# Antibody variants against a Bacillaceae DUF2922 protein

The target was a small DUF2922 domain-containing protein from Bacillaceae. Its binding site ran from a β-strand through a loop and onto the face of a helix, and the binder was an antibody Fv. All structures and outcomes described here came from a structural model, so they are plausible predictions that no experiment has checked.

Target sequence: MTKRLELIFENEMGGNVTLTLDNPVYPANPVVISSAMDSIVAQNVFTSTGGEIKAKKAARIVDRTVEVIDI

Starting Fv: VH: QVQLVQSGAEVKKPGSSVKVSCKASGYTFTNYQMNWVRQAPGQGLEYLGIINPKYGITNYNEKFKGRVTITADKSTSTAYMELSSLRSEDTAVYYCARGPLTTKPSLDDGFVWGQGTMVTVSS VL: DVVMTQSPLSLPVTLGQPASISCRSSQSENSFLLRLNLYWFQQRPGQSPRRLIYQASKRYSGVPDRFSGSGSGTDFTLKISRVEAEDVGVYYCMQLGFSPITFGQGTKLEIK

In silico complex, binder last:
């Protein structure tokens, strides 16, 4: 079971661009994550089919648990 | 003015437990995460775990999972680290270290380290 | 775990001369987070670690400007432009981007 950090950005056409990071530090520090996302936007180093990344939108930790049901 | 004051040195026998305290002052305790790190004599730094004291959320280095417990008391601004089933290789200086601010932007507001607590495990 | 490898592990330096310490990460994917979460600490003999550098290159308040950090991707460097007697100690890099948090092995700086 591995936590994932999803950094969600908005591109020039209003679409979402999600950068996914496996095994992020946890618990998360919102200020550090927000600062990292601001740096990514300012560096403008990622492109998408909807254009360049224009703004940070959201960040979330995704933790998936699977329970096998005997049938 | 920001200070992390740790409890005094301890000598323990193998198989016992130790609980180290870290009293914080000079800042708002719940606005920062607290880390625990150890250093065996003549060796490097080794990470144990972290707590967000506002919500009590913890995470541990898997190497120590099952033996380490980190807690915080908001009313006394004190964090605790307890290590159980002590072995001679657990002999080390144990540090608390306050992480970066979690509530507003200031990356220059980084780590502050306690003075360290020597824990000696010998039979 | 992300392995942070420092070199050299022992660094004898003549007073007033420059020093350079390397820190390399085993984490290549999403390595931009390493630069944003790369720290350097100094530990003088008999003391607790003290903060020097955050985000690979930014000095904390009160850190002399002879200390500088650089690097990107998986490779990071701490430099001291002119070593002073008070700089004796062990220097550690640390990454705070990936769980668990990990440190380099340390580089012992000595005056020769």
């Amino acid at each position: 079971m591995t936590k994932r950090l999803e950094l969600i950005f908005e591109n020039e056409m209003g679409g979402n661009v999600t950068l996914t990071l496996d095994n992020p530090v946890y618990p998360a520090n919102p200020v550090v994550i927000s600062s990292a996302m601001d740096s990514i936007v300012a560096q403008n180093v990622f492109t998408s089919t909807g254009g360049e990344i224009k703004a940070k939108k959201a960040a979330r930790i995704v933790d998936r648990t699977v329970e096998v049901i005997d049938i | 003015q920001v200070q992390l004051v740790q409890s005094g040195a301890e000598v323990k026998k193998p198989g016992s437990s130790v609980k180290v305290s870290c009293k914080a002052s000079g800042y708002t305790f719940t606005n920062y995460q607290m880390n625990w790190v150890r250093q065996a004599p003549g060796q490097g730094l080794e990470y144990l775990g972290i707590i967000n004291p506002k919500y009590g959320i913890t995470n541990y280095n898997e190497k120590f999972k099952g033996r380490v417990t980190i807690t915080a008391d908001k009313s006394t601004s004190t964090a605790y680290m307890e290590l159980s089933s002590l072995r001679s290789e657990d002999t080390a200086v144990y540090y608390c270290a306050r992480g970066p601010l979690t509530t507003k932007p200031s990356l220059d507001d980084g780590f502050v380290w306690g003075q360290g607590t020597m824990v000696t495990v010998s039979s | 775990d992300v392995v942070m490898t420092q070199s050299p592990l022992s660094l004898p330096v003549t007073l007033g001369q420059p020093a350079s310490i390397s820190c390399r990460s085993s984490q290549s994917e999403n390595s931009f987070l390493l630069r944003l979460n790369l720290y350097w600490f100094q530990q003088r003999p008999g003391q607790s670690p003290r903060r020097l550098i955050y985000q690979a290159s930014k000095r904390y308040s009160g850190v002399p400007d002879r200390f500088s950090g650089s690097g990107s991707g998986t490779d990071f460097t701490l430099k001291i432009s002119r070593v002073e007697a008070e700089d004796v100690g062990v220097y550690y890099c640390m990454q705070l981007g990936f769980s668990p948090i990990t440190f380099g092995q340390g580089t012992k700086l000595e005056i020769k």

The prefixes H: and L: mark the binder's heavy and light chains, and residues without a prefix belong to the target. Numbering is sequential along each chain and follows no antibody scheme.

In the starting complex, the heavy chain mainly met the target loop from Tyr26 to Asn29, CDR-L3 followed it at Asn23 and Val25, and CDR-L1 spanned the strand and helix. Each design was made from, and compared with, the current lead, which was initially the starting Fv.

## The CDRs around the target loop

The double substitution H:L107I/L:S99F was predicted to be deleterious. In CDR-L3, L:Ser99 had hydrogen-bonded through its backbone to Asn23, whereas H:Leu107 in CDR-H3 had no consistent target partner. The variant could not be placed reliably on the target. An aromatic ring may have crowded the close approach of the two backbones, although the effects of the substitutions could not be separated.

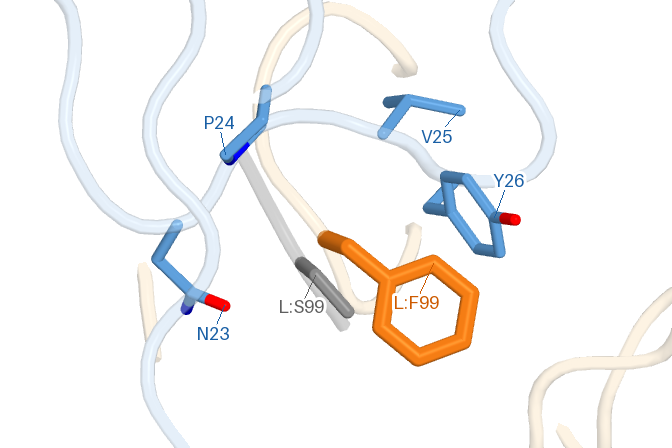
L:S99F beside target residues Asn23 to Tyr26, with the old side chain in gray, the new one in orange and the target residues in blue. In every panel, a dashed line is a polar contact in that particular model; the description keeps to bonds found in a majority of the models.

Predicted affinity decreased with H:P100Y in CDR-H3. The proline had rested against Val32 while its backbone hydrogen-bonded to Asn29, and the tyrosine variant had no well-defined binding mode. Proline is compact and restricts backbone rotation, so it may have held the CDR in a shape that suited both contacts.

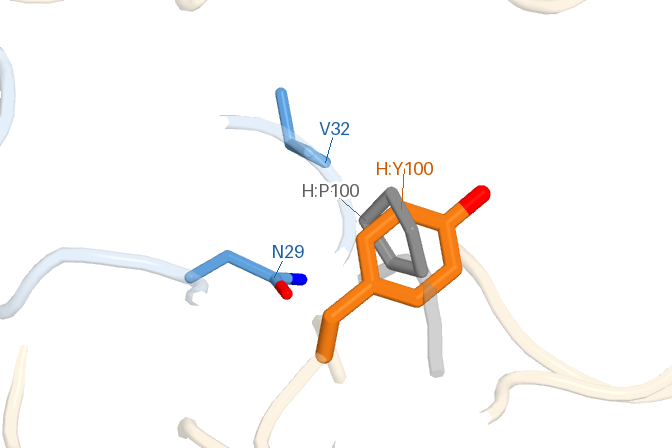
H:P100Y with target residues Asn29 and Val32.

The calculation disfavored H:T58K/L:S99P. H:Thr58 in CDR-H2 had only grazed Tyr26 and Pro27, while L:Ser99 had bonded to Asn23, and no dependable complex emerged once both were replaced. Proline lacks an amide hydrogen and could have disrupted the backbone pairing, but the new lysine may also have contributed.

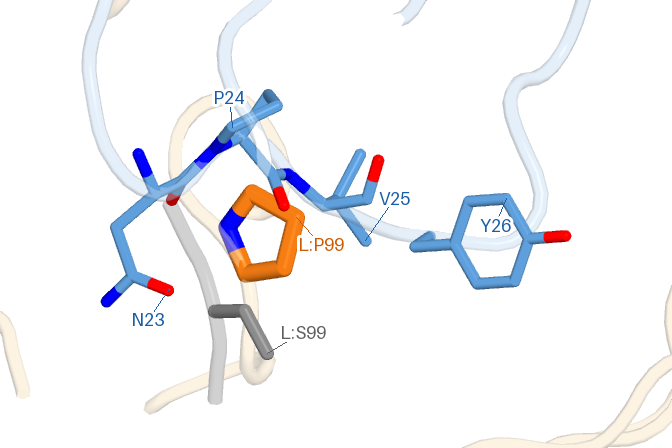
L:S99P near target residues Asn23 to Tyr26, with the variant superimposed on the earlier design's pose.

On its own, L:S99G lowered predicted affinity. The bonds to Asn23 had used backbone atoms that glycine also has, yet the variant's position on the target was uncertain. Since glycine could hardly cause crowding, a more plausible cost was added flexibility in CDR-L3.

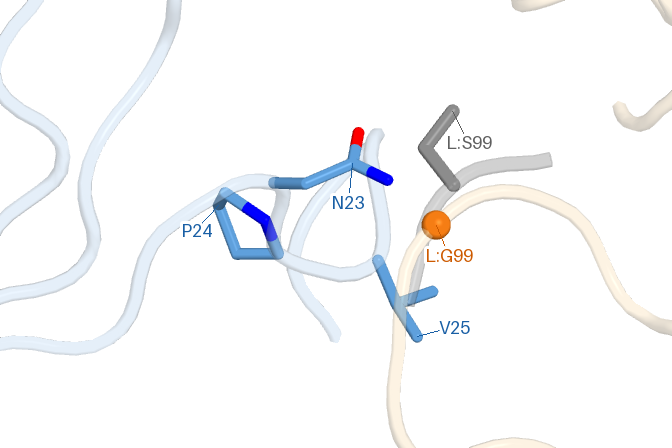
L:S99G with target residues Asn23, Pro24 and Val25.

L:S99R was disfavored by the calculation. A long, charged side chain replaced the small serine next to Asn23, and the model settled on no convincing arrangement. Together with the glycine result, this suggested that the position needed a side chain but accommodated a large one poorly.

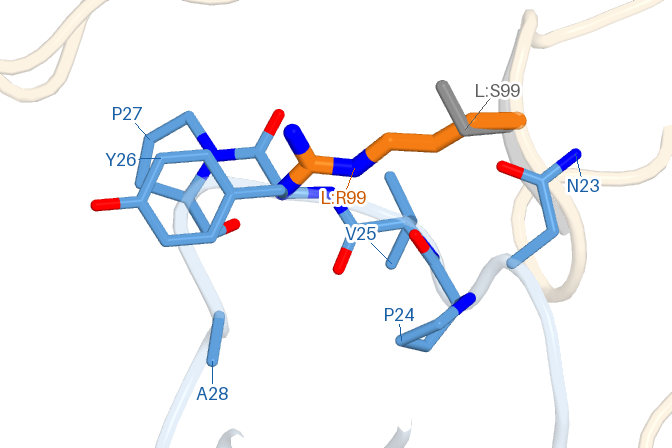
L:S99R overlaid on the earlier design's pose, alongside target residues Asn23 to Ala28.

In CDR-H2, H:N59W was predicted to be deleterious. The asparagine had both lain against Tyr26 and hydrogen-bonded to its backbone. The tryptophan variant gave no trustworthy geometry, but its bulky indole probably could not reproduce the fit of a small amide.

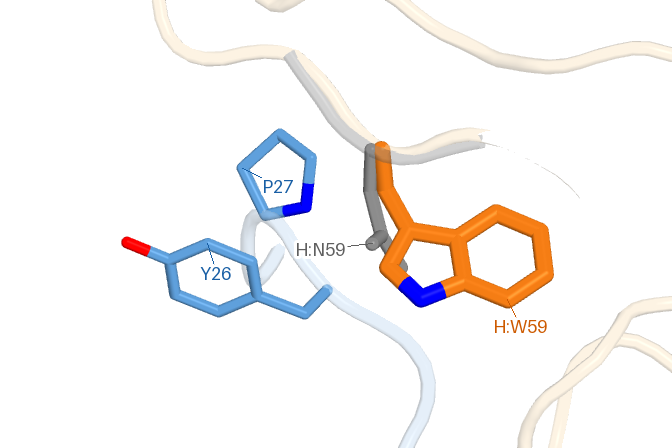
H:N59W near target residues Tyr26 and Pro27, with the variant placed on the earlier design's pose.

The CDR-H1 substitution H:Q33V decreased predicted affinity. Glutamine had reached the backbone of Ala28 with a hydrogen bond, and the valine variant could not be positioned with confidence. Valine is short and branches close to the main chain, so it may have been unable to reach the target loop usefully. The starting Fv remained the current lead.

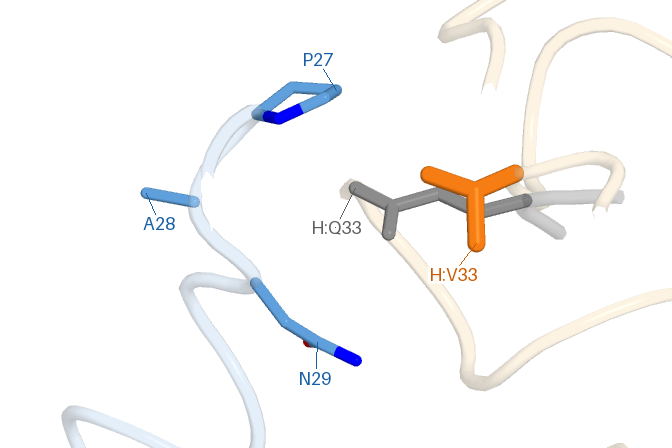
H:Q33V with target residues Pro27, Ala28 and Asn29.

## The strand and the two ends of the loop

L:N30I, in CDR-L1, was predicted to be neutral and was not carried forward. Asparagine had hydrogen-bonded to the backbone of Thr20 and leaned on Leu21, whereas isoleucine only brushed Leu21. Nearby, L:Phe32 gained a contact with Leu19, which may have offset the lost bond.

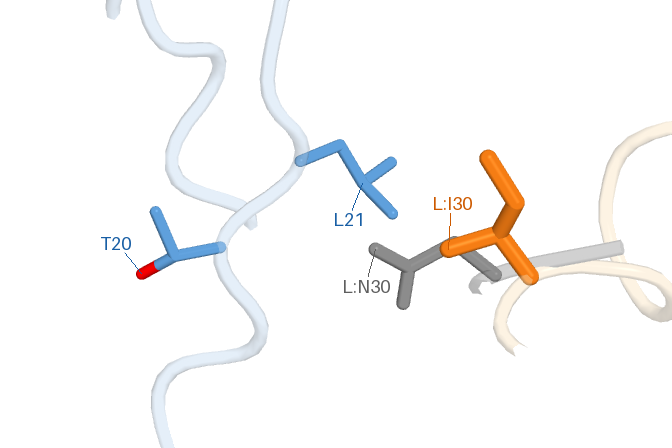
L:N30I beside target residues Thr20 and Leu21.

With H:L101S in CDR-H3, predicted affinity increased greatly, and this design became the current lead. Leucine had made only glancing contact with Asn29 and Val31, whereas serine formed a backbone hydrogen bond to Asn29. Because the bond came from the main chain, the benefit probably lay in removing a poorly accommodated leucine and letting the CDR settle against the target.

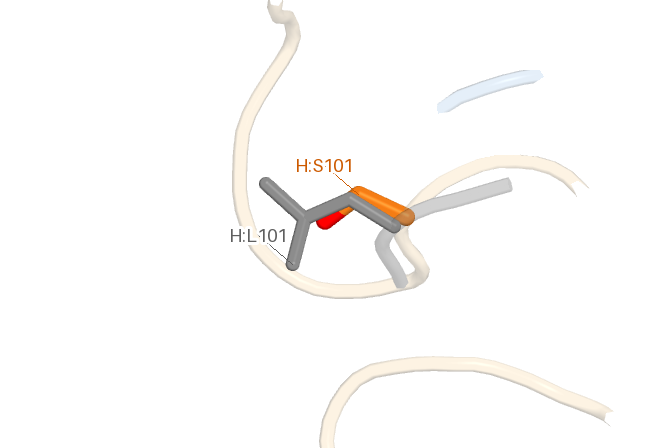
H:L101S, with no target residue near enough to be drawn.

L:S99V was strongly disfavored by the calculation. Valine kept the backbone-to-backbone bond with Asn23 and packed against Asn23 and Val25, but serine's additional backbone bond to Asn23 disappeared. In CDR-H3, H:Leu107 gained contact with Val31 and Val32, while H:Pro105 lost Val31. The β-branched side chain may have distorted the hydrogen-bonding geometry at a cost that extra packing could not repay.

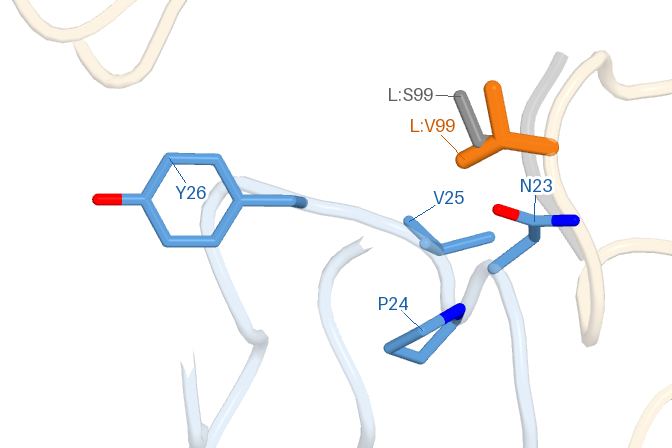
L:S99V beside target residues Asn23 to Tyr26.

The pair H:Q33L/H:S101P produced a large decrease in predicted affinity. The original residues had hydrogen-bonded to Ala28 and Asn29, respectively, and the variant had no reliable bound structure. Either the loss of the glutamine amide or the constraint that proline placed on CDR-H3 could have been responsible, and this design alone could not distinguish them.

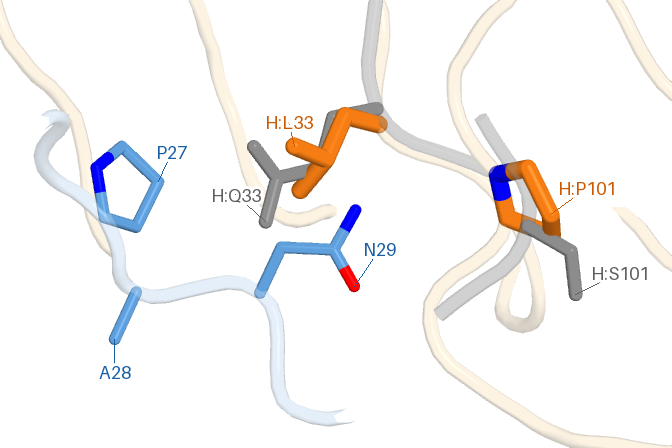
H:Q33L/H:S101P with target residues Pro27, Ala28 and Asn29.

H:Q33L alone left predicted affinity about the same and was not retained. Leucine exchanged the bond to Ala28 for packing against Pro27, perhaps because it reached farther than valine had in the earlier background. The hydrogen bond thus appeared replaceable, and the preceding loss pointed to H:S101P, either by itself or in combination with the leucine.

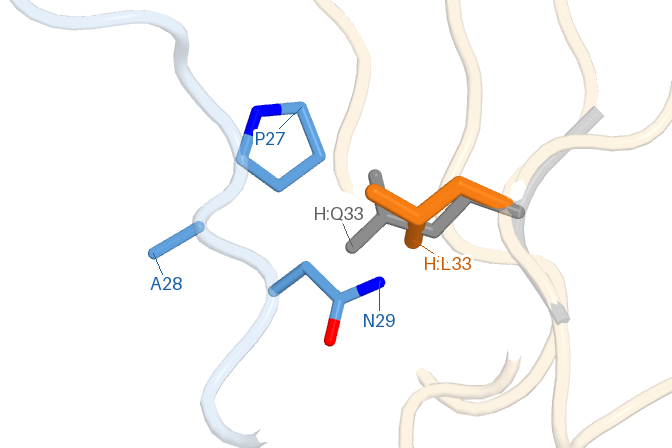
H:Q33L with target residues Pro27, Ala28 and Asn29.

The calculation was indifferent to L:N30F, so the current lead stood. The ring lay against Thr20 and Leu21 in place of the hydrogen bond to the Thr20 backbone, and elsewhere H:Pro100 lost its contact with Val32. As with isoleucine, a nonpolar residue was tolerated beside the strand without any net advantage.

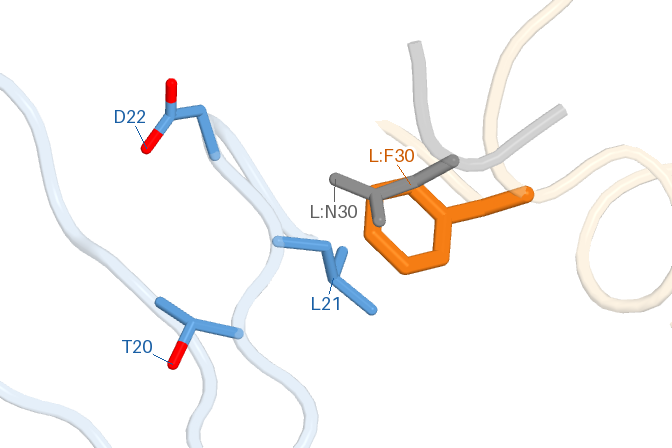
L:N30F beside target residues Thr20, Leu21 and Asp22.

## The nonpolar surface of the loop and helix

L:I101P, in CDR-L3, was predicted to be beneficial and was incorporated into the current lead. Both isoleucine and proline packed against Val25, while in the heavy chain H:Leu107 gained contact with Val32 and H:Pro105 lost Val31. These contacts did not readily explain the gain. One possibility was that proline stiffened the CDR in which L:Gly97 and L:Ser99 paired with the target backbone.

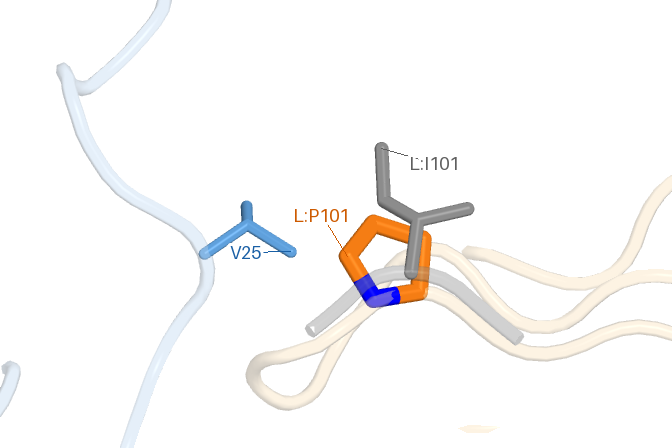
L:I101P next to target residue Val25.

Predicted affinity increased with H:N52D/L:N37F, and both substitutions passed into the current lead. In CDR-H2, aspartate skimmed Pro27 just as asparagine had. In CDR-L1, L:Asn37 had scarcely reached Val32, but phenylalanine packed against Leu21, Val32 and Ala36, bridging nonpolar side chains of the strand and helix.

The surrounding contacts also shifted. L:Asn30 moved its hydrogen bond from Thr20 to Asp22, L:Leu33 gained Leu19 and L:Gln55 bonded to Ser39, while H:Leu107 lost Val32 and L:Phe32 lost Ile40. Burial of the aromatic ring offered a plausible explanation, although neither substitution was examined alone.

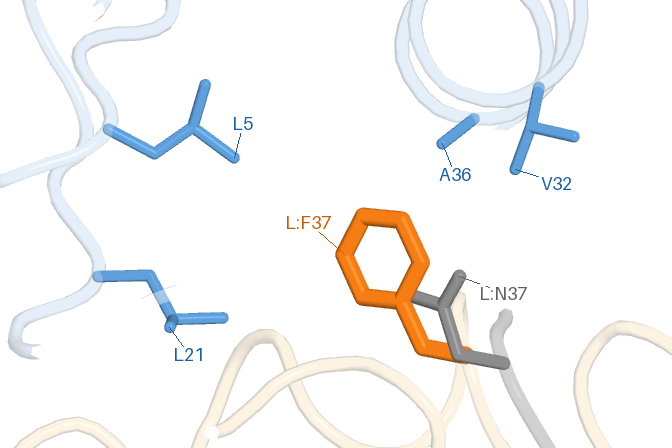
L:N37F among target residues Leu5, Leu21, Val32 and Ala36.

The combination L:L36I/L:Q55Y was predicted to be deleterious. In CDR-L1, isoleucine preserved leucine's contacts with Ala36 and Ile40. In CDR-L2, glutamine had hydrogen-bonded to Ser35 and Ser39, whereas tyrosine simply rested on Ser35. L:Asn30 also lost its bond to Asp22, and L:Phe37 lost Ala36. The helix serines may have been better matched by an amide than by a large ring, but an effect of the isoleucine could not be excluded.

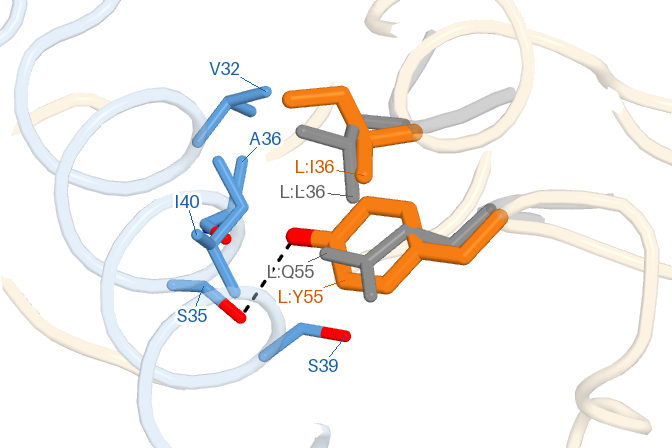
L:L36I/L:Q55Y with target residues Val32, Ser35, Ala36, Ser39 and Ile40.

H:S101V was neutral in the calculation, and serine was kept. Valine maintained the backbone bond to Asn29 and added contact with Val31, while L:Asn30 lost its bond to Asp22. The serine hydroxyl therefore seemed dispensable, consistent with a position that needed a compact residue and a suitably placed backbone.

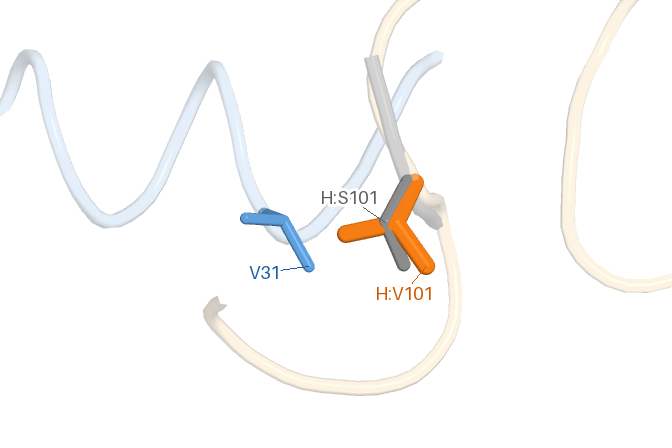
H:S101V next to target residue Val31.

## The interface as a whole

The best design overall carried H:N52D/H:L101S/L:N37F/L:I101P. Its predicted affinity was far higher than that of the starting Fv, and its interface was modelled with confidence.

Final Fv: VH: QVQLVQSGAEVKKPGSSVKVSCKASGYTFTNYQMNWVRQAPGQGLEYLGIIDPKYGITNYNEKFKGRVTITADKSTSTAYMELSSLRSEDTAVYYCARGPSTTKPSLDDGFVWGQGTMVTVSS VL: DVVMTQSPLSLPVTLGQPASISCRSSQSENSFLLRLFLYWFQQRPGQSPRRLIYQASKRYSGVPDRFSGSGSGTDFTLKISRVEAEDVGVYYCMQLGFSPPTFGQGTKLEIK

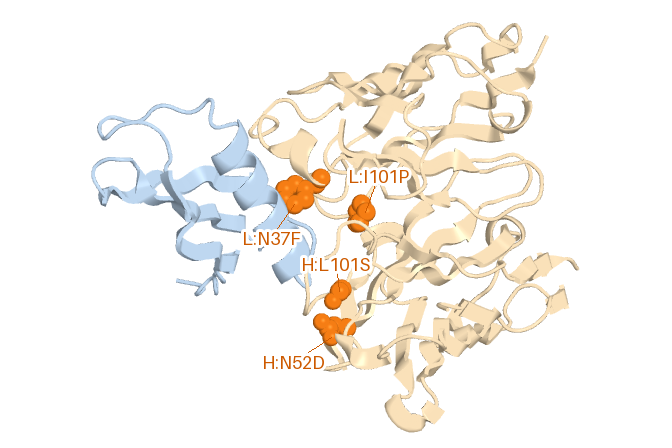
The final complex, with the target in pale blue, the binder in pale orange and the side chains that differ from the start as orange spheres.

Along the target loop, the predictions favored residues that supported backbone hydrogen bonding. L:Gly97 and L:Ser99 paired with Val25 and Asn23, with L:Pro101 packing alongside, and H:Pro100 and H:Ser101 engaged Asn29. Serine or valine served at H:101. The small amide of H:Asn59 suited Tyr26, while H:33 accepted glutamine or leucine, apparently for their reach.

On the strand and helix, the favored design matched nonpolar surface with L:Phe32, L:Leu33, L:Leu36 and L:Phe37, the last introduced together with H:Asp52. It met the polar helix residues with hydrogen-bonding side chains, L:Gln55 for Ser35 and Ser39 and L:Arg35 for Gln43. L:30 was permissive, tolerating asparagine, isoleucine or phenylalanine.

The predictions argued most consistently against replacing L:Ser99. They also disfavored large aromatics at H:59 and H:100, valine at H:33, leucine and probably proline at H:101, and the pair L:L36I/L:Q55Y. Overall, they favored compact residues where the binder's backbone met the target loop, with hydrophobic bulk directed toward the patch between strand and helix.